Side-chain swaps in a nanobody against a sigma-70 family sigma factor

The target is a sigma-70 family RNA polymerase sigma factor from Actinomycetes, possibly a single domain of it: MTDALADDSDDPGEDARVCTPSDVAAQYRQHHEWLRKVANRFFDGKRPDLADEAIGLLFAHLLELVEEQKLTDLGEGWRGYLRRAVLNRCVDLVRTEKKTRERFPPGDPEAPRIIDHDPLGDYAAAEDLARRRQGKLNTAVENLSERQVKIVRHVLNGETNKQIGEELGITGQAVGDQLKTIIKKCHEEVTKDE

The starting binder was a 121-residue nanobody (VHH): QVQLQESGGGLEQPGGSLRLSCATSGVILRINQRGWYRQAPGKQRELVATFFGDDIAVYADFVEGRFTISRDNAKNTVYLQMNGLRPEDTAVYYCHAFILPSGSSRASFYWGQGTQVTVSS

Modelled complex:
């Protein structure tokens, strides 16, 4: 079923309009504060400098794609795309800092310890929950409590476990434990008929 | 080496005006963003205004039309004209730019050292 409000279906080789620099600026205006939350959550709030750099790299790349006429309007897909893209930039920055440290560490010391916690695990868990397929995901979501649904929404919006705990009146550790429970429920639901 | 230097901060009364300037020095291939962030005590740094792409200005909602960003490309300088100042505008104002320096393979954010703006009650 096509969305009659969304599209001009007569476009033979193109599904969407090619973006202009103004379109990229609108996405930046609309999403940059949210993307800062997403990127800072990746770094557990410890590297706001890298979070800002990840966003800068993302939008510089988008402007390059516009110059090459390779960026099309993603419509409702912008938010999901931007989230994934900024997190990929965060991963790139961690890998770049690790490579620099391994190449020339002066004694042990001052290399940033960005990877001394598992930010990719926390991100992947929330993404896996949010991206589950129709039937199995719907069943898993129906089994989540109202608090668990709120937790998932806050994680997808880039809030840290500490911030979520403050909003819900529980500790950040309790939020993390709930995320593990949520992931376990979803994995059990997905695998029980297979 | 690329450097950003702010000037023009100071003490002002509510309703007053200030004009901030930020000069960029160094050998630069491309500037993808340039503008202003601010940080009040105990708060995170937040966007005030920035040029994005081909001269498109983006303003934070709290600006409410009171501030105007402008630039002089010949001088590599960006300005923030601040009118209708309020006590809640009190913060350190940072110039920022996302810059690809000459000889570099990757653009990065550069930040100035900040200029204090204080709006007395």
């Amino acid at each position: 079923m096509t969305d009659a409000l969304a599209d001009d279906s007569d476009d033979p080789g193109e599904d969407a309009r090619v973006c202009t620099p103004s379109d990229v600026a609108a996405q930046y205006r609309q999403h940059h504060e949210w993307l800062r939350k997403v990127a800072n959550r990746f770094f557990d709030g410890k590297r706001p400098d890298l979070a800002d750099e990840a966003i800068g790299l993302l939008f510089a790349h988008l402007l390059e794609l516009v110059e090459e006429q390779k960026l099309t309007d993603l419509g409702e897909g912008w938010r999901g795309y931007l989230r994934r893209a900024v997190l990929n930039r965060c991963v790139d920055l961690v890998r770049t800092e690790k490579k620099t440290r391994e190449r020339f560490p002066p004694g042990d010391p001052e290399a940033p310890r960005i990877i001394d916690h598992d930010p990719l695990g926390d991100y992947a868990a929330a993404e896996d929950l949010a991206r589950r397929r129709q039937g199995k995901l719907n069943t898993a979501v129906e089994n989540l409590s109202e608090r668990q649904v709120k937790i998932v929404r806050h994680v997808l919006n880039g809030e840290t476990n500490k911030q979520i705990g403050e909003e819900l009146g529980i500790t950040g550790q309790a939020v993390g434990d709930q995320l593990k429970t949520i992931i376990k429920k979803c994995h059990e639901e997905v695998t029980k008929d297979e | 080496q690329v450097q950003l230097q702010e000037s023009g901060g100071g003490l002002e009364q509510p309703g007053g005006s200030l004009r901030l300037s930020c000069a960029t020095s160094g050998v630069i291939l491309r500037i993808n963003q340039r503008g202003w962030y601010r940080q009040a005590p105990g708060k995170q740094r937040e966007l005030v205004a920035t040029f994005f792409g081909d001269d498109i200005a983006v303003y934070a909602d709290f600006v409410e039309g009171r501030f105007t960003i402008s630039r002089d490309n010949a001088k590599n300088t960006v300005y923030l004209q601040m009118n209708g100042l309020r006590p809640e505008d009190t913060a350190v104002y940072y110039c920022h730019a996302f810059i690809l320096p000459s000889g570099s393979s990757r653009a990065s954010f550069y930040w100035g050292q900040g200029t204090q703006v204080t709006v007395s009650s």

The site lay on the target's helices. One stretch, from Pro21 to Arg36, included Val24, Ala25, Tyr28 and Arg29. Another, from Asp52 to Glu67, mixed acidic residues with the small or nonpolar Gly56, Leu57, Phe59, Ala60 and Leu63.

All structures and outcomes here are computational predictions, not measurements, and only experiments could confirm them. Residues are numbered sequentially along each chain, without an antibody numbering scheme. Each variant made one swap in the current lead, the best design up to that point, beginning with the starting nanobody.

1. F109K, in CDR3, was disfavored by the calculation. The binder's Phe109 had rested against the target's Asp52 and Gly56, and with lysine no reliable pose emerged. A positive charge near an aspartate looks attractive, but glycine leaves the helix backbone exposed, and a nonpolar side chain probably covered that surface better.

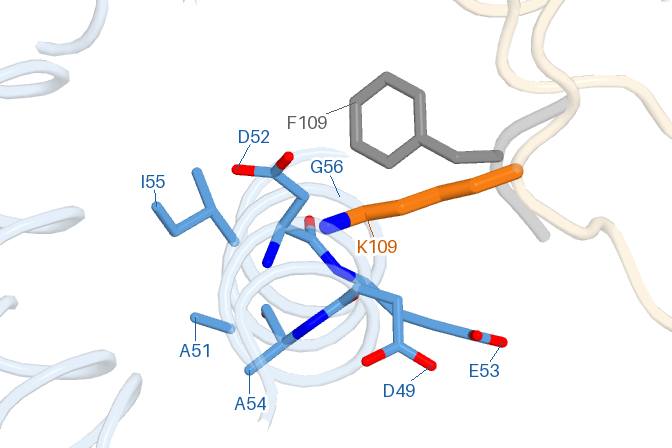
F109K laid onto the earlier pose near target Asp52, Glu53 and Gly56, with the old side chain gray, the new one orange and target residues blue. Each close-up shows one of several predicted models, with close polar atoms joined by dashes; the discussion ignores those that don't recur across predictions.

2. Y59D, in CDR2, made essentially no predicted difference, so the current lead stayed. Tyrosine and aspartate both hydrogen-bonded to the target's Arg29 through the binder's backbone. A main-chain bond can survive a very different side chain, which likely explains the tolerance.

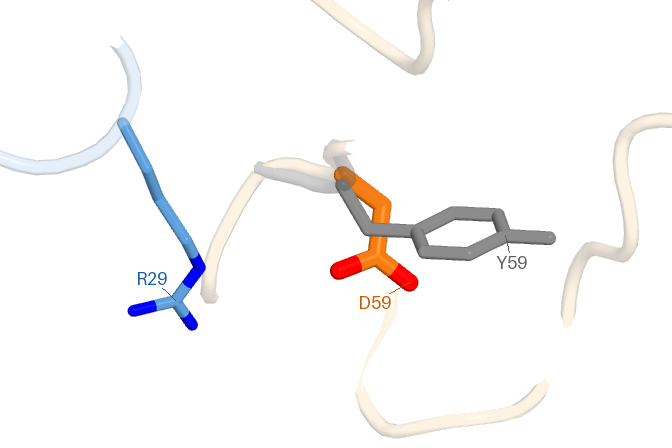
Y59D beside target Arg29, with the old binder laid onto the new pose.

3. N32D, in CDR1, gave a predicted loss. The binder's Asn32 had only grazed the target's Ala60 and Leu63, yet the aspartate variant could not be placed with confidence. The swap preserved size but traded a hydrogen-bond donor for a negative charge, plausibly a poor match for an acidic helix.

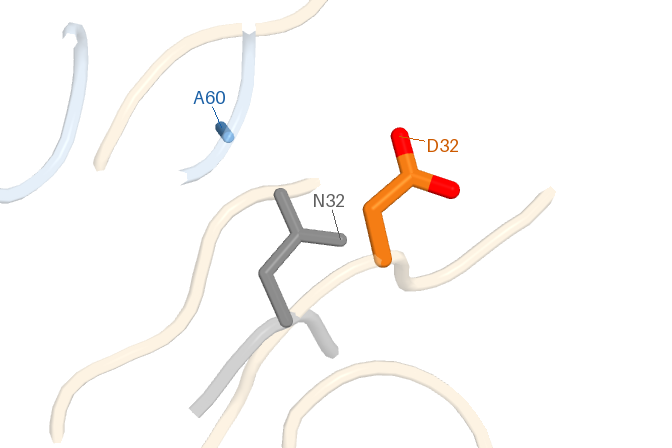
N32D beside target Ala60.

4. R106E, in CDR3, was expected to make a weaker binder. The arginine had lain at the fringe of the target's Glu53, Leu93 and Thr96, and glutamate left the pose uncertain. Reversing the charge may have turned attraction to Glu53 into repulsion.

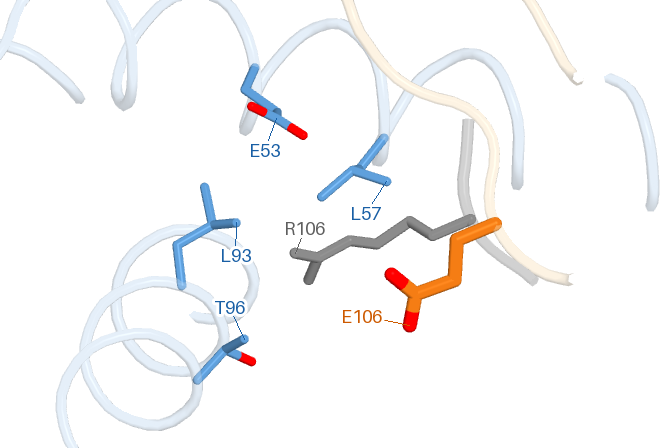
R106E laid onto the earlier pose near target Glu53, Leu57, Leu93 and Thr96.

5. The calculation disfavored R106P. The same light contacts gave way to a complex with no dependable arrangement. Proline adds no negative charge, so repulsion could not explain both results. Losing arginine's reach and charge could, although proline may also have strained the loop.

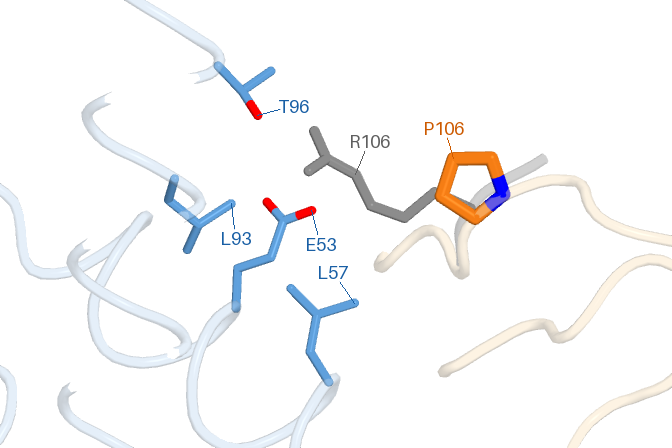
R106P laid onto the earlier pose near target Glu53, Leu57, Leu93 and Thr96.

6. Q33R, in CDR1, brought a predicted loss. The binder's Gln33 had brushed the target's Tyr28 and Phe59, and the arginine variant found no convincing placement. A longer, charged side chain may have been hard to accommodate beside those rings.

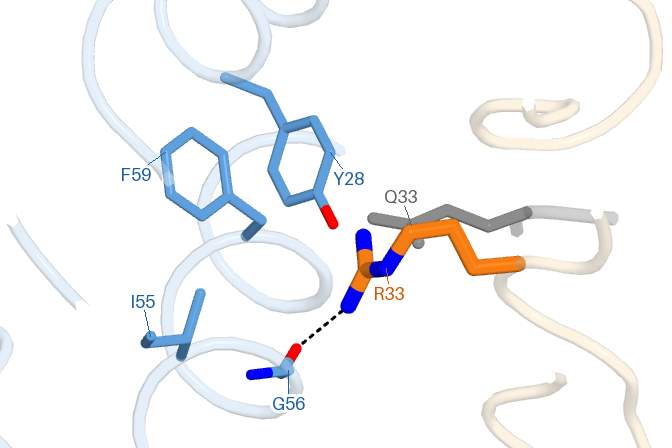
Q33R near target Tyr28, Ile55, Gly56 and Phe59.

7. With V58Q, in CDR2, the nanobody was expected to bind more weakly. Valine had leaned against the target's Arg29, whereas glutamine yielded no trustworthy pose. Arginine has a hydrocarbon stem beneath its charged tip, and a compact nonpolar neighbor may have suited it better than a flexible amide.

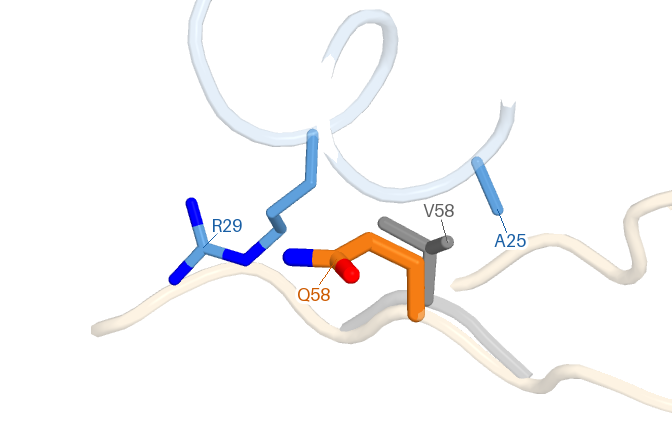
V58Q laid onto the earlier pose near target Ala25 and Arg29.

8. S108D, in CDR3, left the prediction about level and was not kept. Serine had hydrogen-bonded to the target's Glu53, while aspartate made no lasting contact. Elsewhere in the loop, Ala107 gained a backbone hydrogen bond to Glu53 and Arg106 settled against the target's Thr96, but Phe109 lost touch with Gly56. These changes may have roughly canceled.

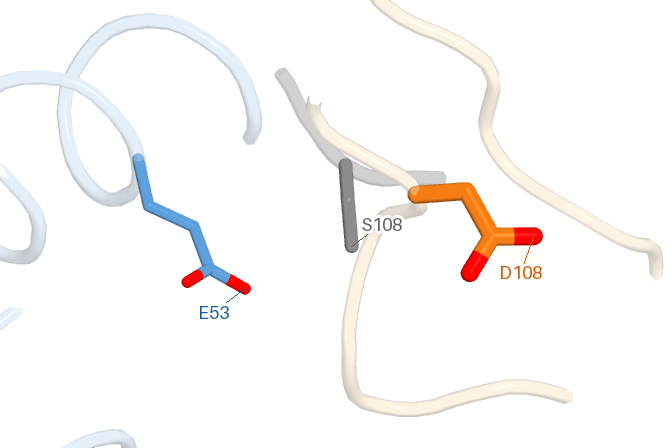
S108D beside target Glu53.

9. F98D, in CDR3, was disfavored by the calculation. The phenylalanine had covered the target's Gly56, Leu57 and Ala60, and with aspartate the binder's placement became unreliable. Burying a carboxylate costs it its surrounding water, and this uncharged patch probably offered little in return.

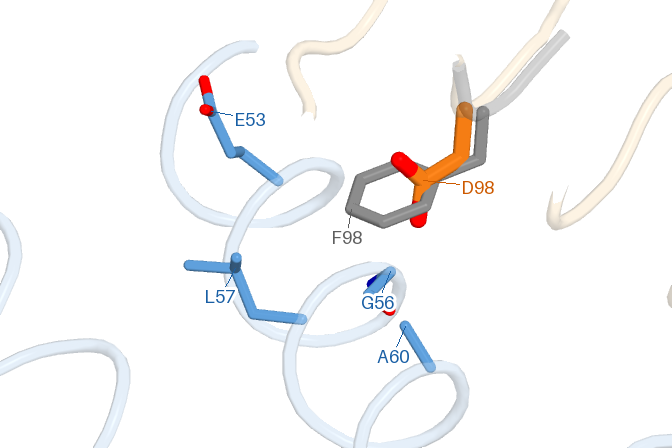
F98D laid onto the earlier pose near target Glu53, Gly56, Leu57 and Ala60.

10. A107P, in CDR3, gave a predicted gain and became the current lead. Alanine had only skimmed the target's Glu53 and Leu57, while proline sat firmly against Leu57. Its ring supplied more nonpolar surface and may also have stiffened the loop in a useful shape.

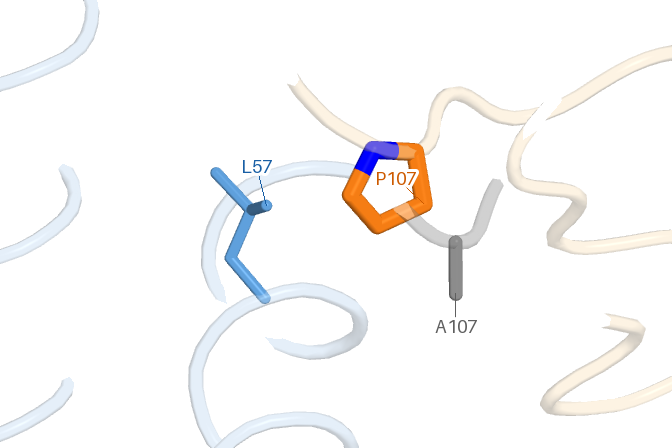
A107P beside target Leu57.

11. Q33V, made in the Pro107 design, produced a large predicted loss. Glutamine's light contact with the target's Tyr28 was replaced by an unresolved pose. Since both a longer, charged residue and a shorter, nonpolar one fared worse here, glutamine's length and neutral amide may both have mattered. So faint a contact did not explain the size of the effect.

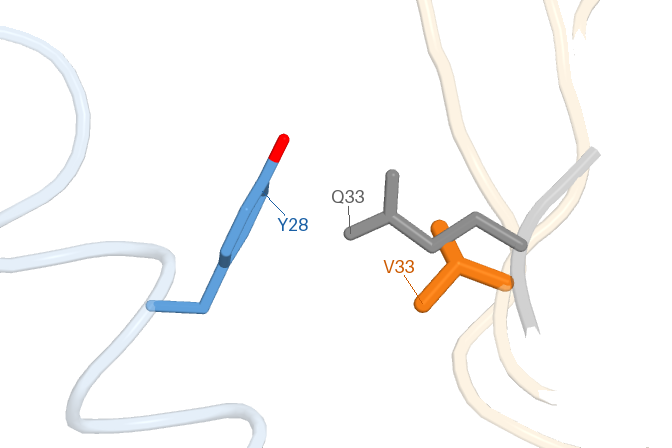
Q33V beside target Tyr28.

12. F109I was expected to bind about as well as the current lead, which was retained. In that design, Phe109 lay against the target's Asp52 and Glu53, and isoleucine reached them only lightly. Together with the lysine result, this suggested that nonpolar character mattered more than an aromatic ring.

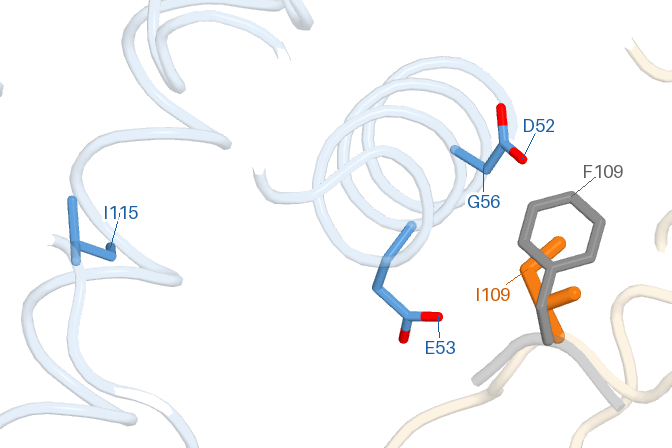
F109I near target Asp52, Glu53, Gly56 and Ile115.

13. R106W was disfavored by the calculation. In the current lead, the binder's Arg106 formed a salt bridge with the target's Glu53, and tryptophan left no credible pose. Acidic, rigid and bulky replacements had now all fared worse, consistent with a preference for positive charge at this stage.

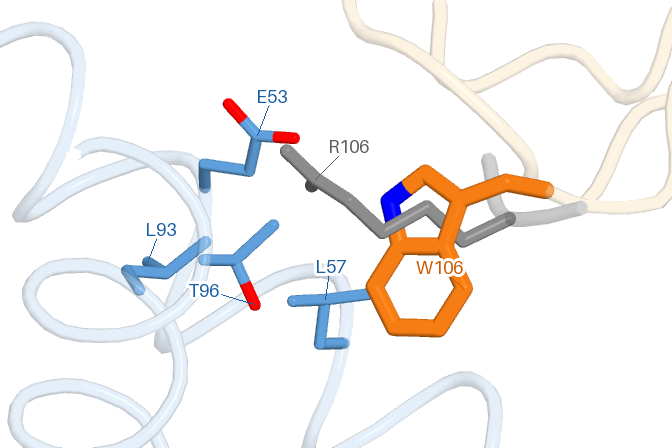
R106W laid onto the earlier pose near target Glu53, Leu57, Leu93 and Thr96.

14. L100R, in CDR3, was expected to make a stronger binder, and it joined A107P in the current lead. Neither leucine nor arginine held a persistent contact with the target, though the binder's framework Tyr37 gained a hydrogen bond to the target's His32. Longer-range attraction to the acidic helix may have helped, but the contacts gave no direct explanation.

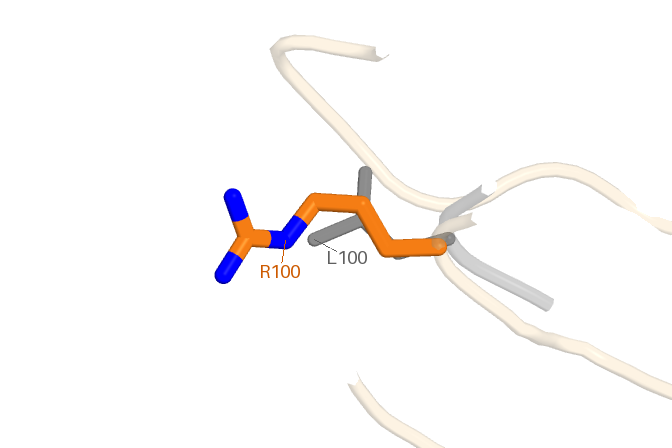
L100R, with no target residue close enough to be drawn.

15. F98T delivered a large predicted gain and was carried forward with A107P and L100R. Phenylalanine had contacted the target's Gly56 and Leu57, whereas threonine met Gly56 and Ala60, and the pose shifted. The binder's Arg30 and Asn32 came against the target's Glu64, and its Tyr37 against Asp52. In exchange, hydrogen bonds from binder Gln33 to target Tyr28 and from Tyr37 to His32 disappeared, as did the contact of binder Ile56 with target Ala25. A smaller side chain may have let the nanobody seat itself better on the helix. Unlike the similarly small aspartate, threonine offered a methyl group and no charge to bury.

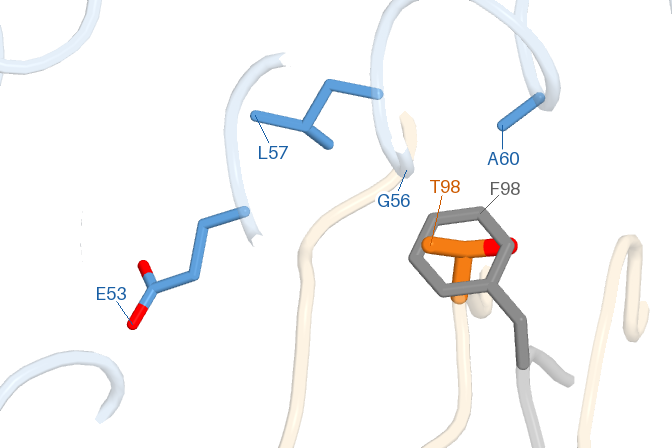
F98T near target Glu53, Gly56, Leu57 and Ala60.

16. S108D, repeated in the new current lead, brought no appreciable predicted change and was set aside. Serine and aspartate each made only glancing contact with the target's Leu57. Similar results in two backgrounds suggested that this side chain contributed little.

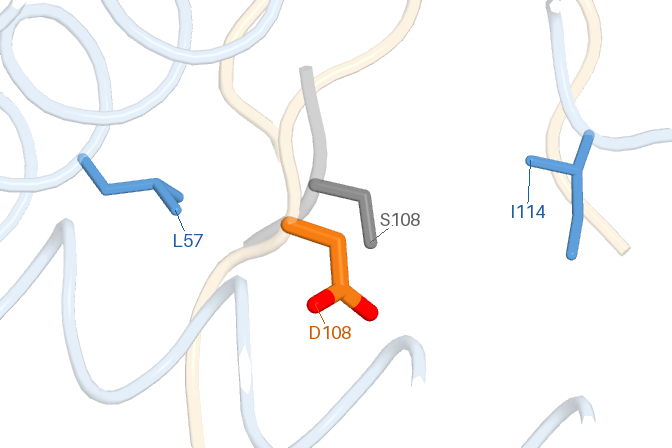
S108D near target Leu57 and Ile114.

17. The calculation strongly disfavored F52W, in CDR2. Phenylalanine had nestled among the target's Val24, Ala25, Tyr28, Phe59 and Leu63, and tryptophan kept only the last three. The binder's Ile56 moved from target Pro21 to Ala25, its Leu47 lost Tyr28, and its Thr98 lost Gly56, while its Gln44 picked up Pro48. The larger ring probably fitted this hydrophobic pocket poorly and disturbed the surrounding interface.

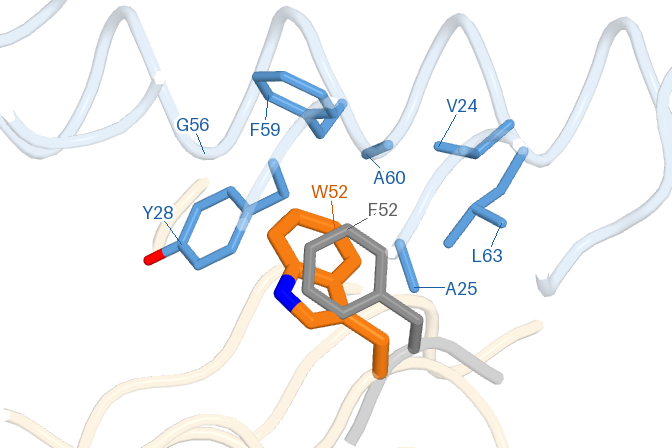
F52W among target Val24, Ala25, Tyr28, Phe59 and Leu63.

18. N32I resulted in a predicted loss, leaving the current lead in place. Asparagine had contacted the target's Ala60 and Glu64 and hydrogen-bonded to the latter. Isoleucine kept both neighbors and added Leu63, but could not make the bond. Three other binder-to-target contacts went too: Arg30 with Glu64, Thr98 with Gly56, and Pro107 with Ala60. Like the earlier aspartate, isoleucine lacked a side-chain hydrogen-bond donor, which may have counted against both.

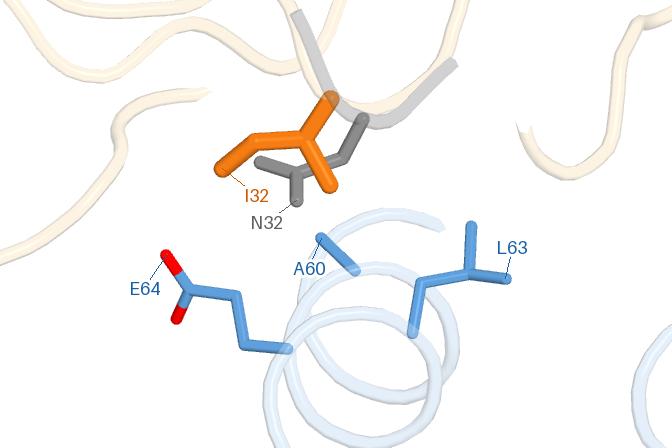
N32I near target Ala60, Leu63 and Glu64.

The best design overall carried A107P, L100R and F98T: QVQLQESGGGLEQPGGSLRLSCATSGVILRINQRGWYRQAPGKQRELVATFFGDDIAVYADFVEGRFTISRDNAKNTVYLQMNGLRPEDTAVYYCHATIRPSGSSRPSFYWGQGTQVTVSS

It was expected to be a much stronger binder than the starting nanobody, and its interface was modeled with confidence. In this pose, the binder's Arg100 formed a salt bridge with the target's Glu64, a contact absent when the swap was first made.

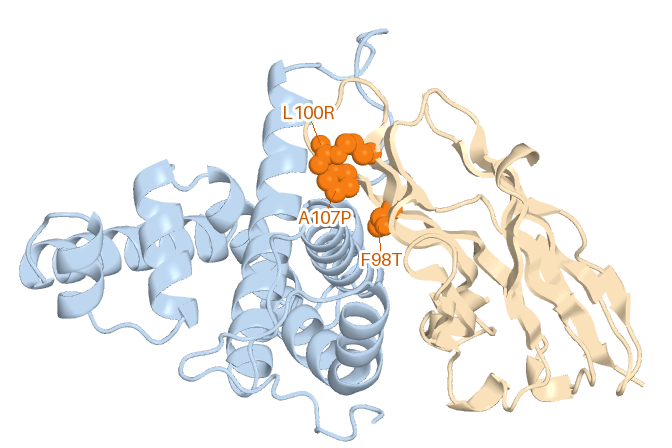
The whole final complex, with the target pale blue, the binder pale orange and the side chains that differ from the start shown as orange spheres.

Against this target, the predictions favored nonpolar contacts of the right size. Binder position 52 was best as phenylalanine in the pocket of Val24, Ala25, Tyr28, Phe59 and Leu63. Position 98 favored small, uncharged threonine over the target's Gly56 and Ala60, and position 107 favored proline, which ended up against Ala60 and Glu64. Nonpolar side chains also suited position 58, beside the target's Tyr28 and Arg29, and position 109, beside Glu53, Gly56 and Leu57.

The target's acidic residues were met by positive charges and hydrogen-bond donors. In the final model, the binder's Arg30 paired with Glu67, its Arg100 and Asn32 with Glu64, and its Trp111 with Glu53, although positions 30 and 111 were never varied. The calculations also favored keeping the binder's Gln33 and Arg106, while positions 59 and 108 tolerated aspartate. They argued against acidic residues at 32, 98 and 106, lysine at 109, extra bulk at 52, and giving up the amide at 32 or 33 for a branched nonpolar side chain.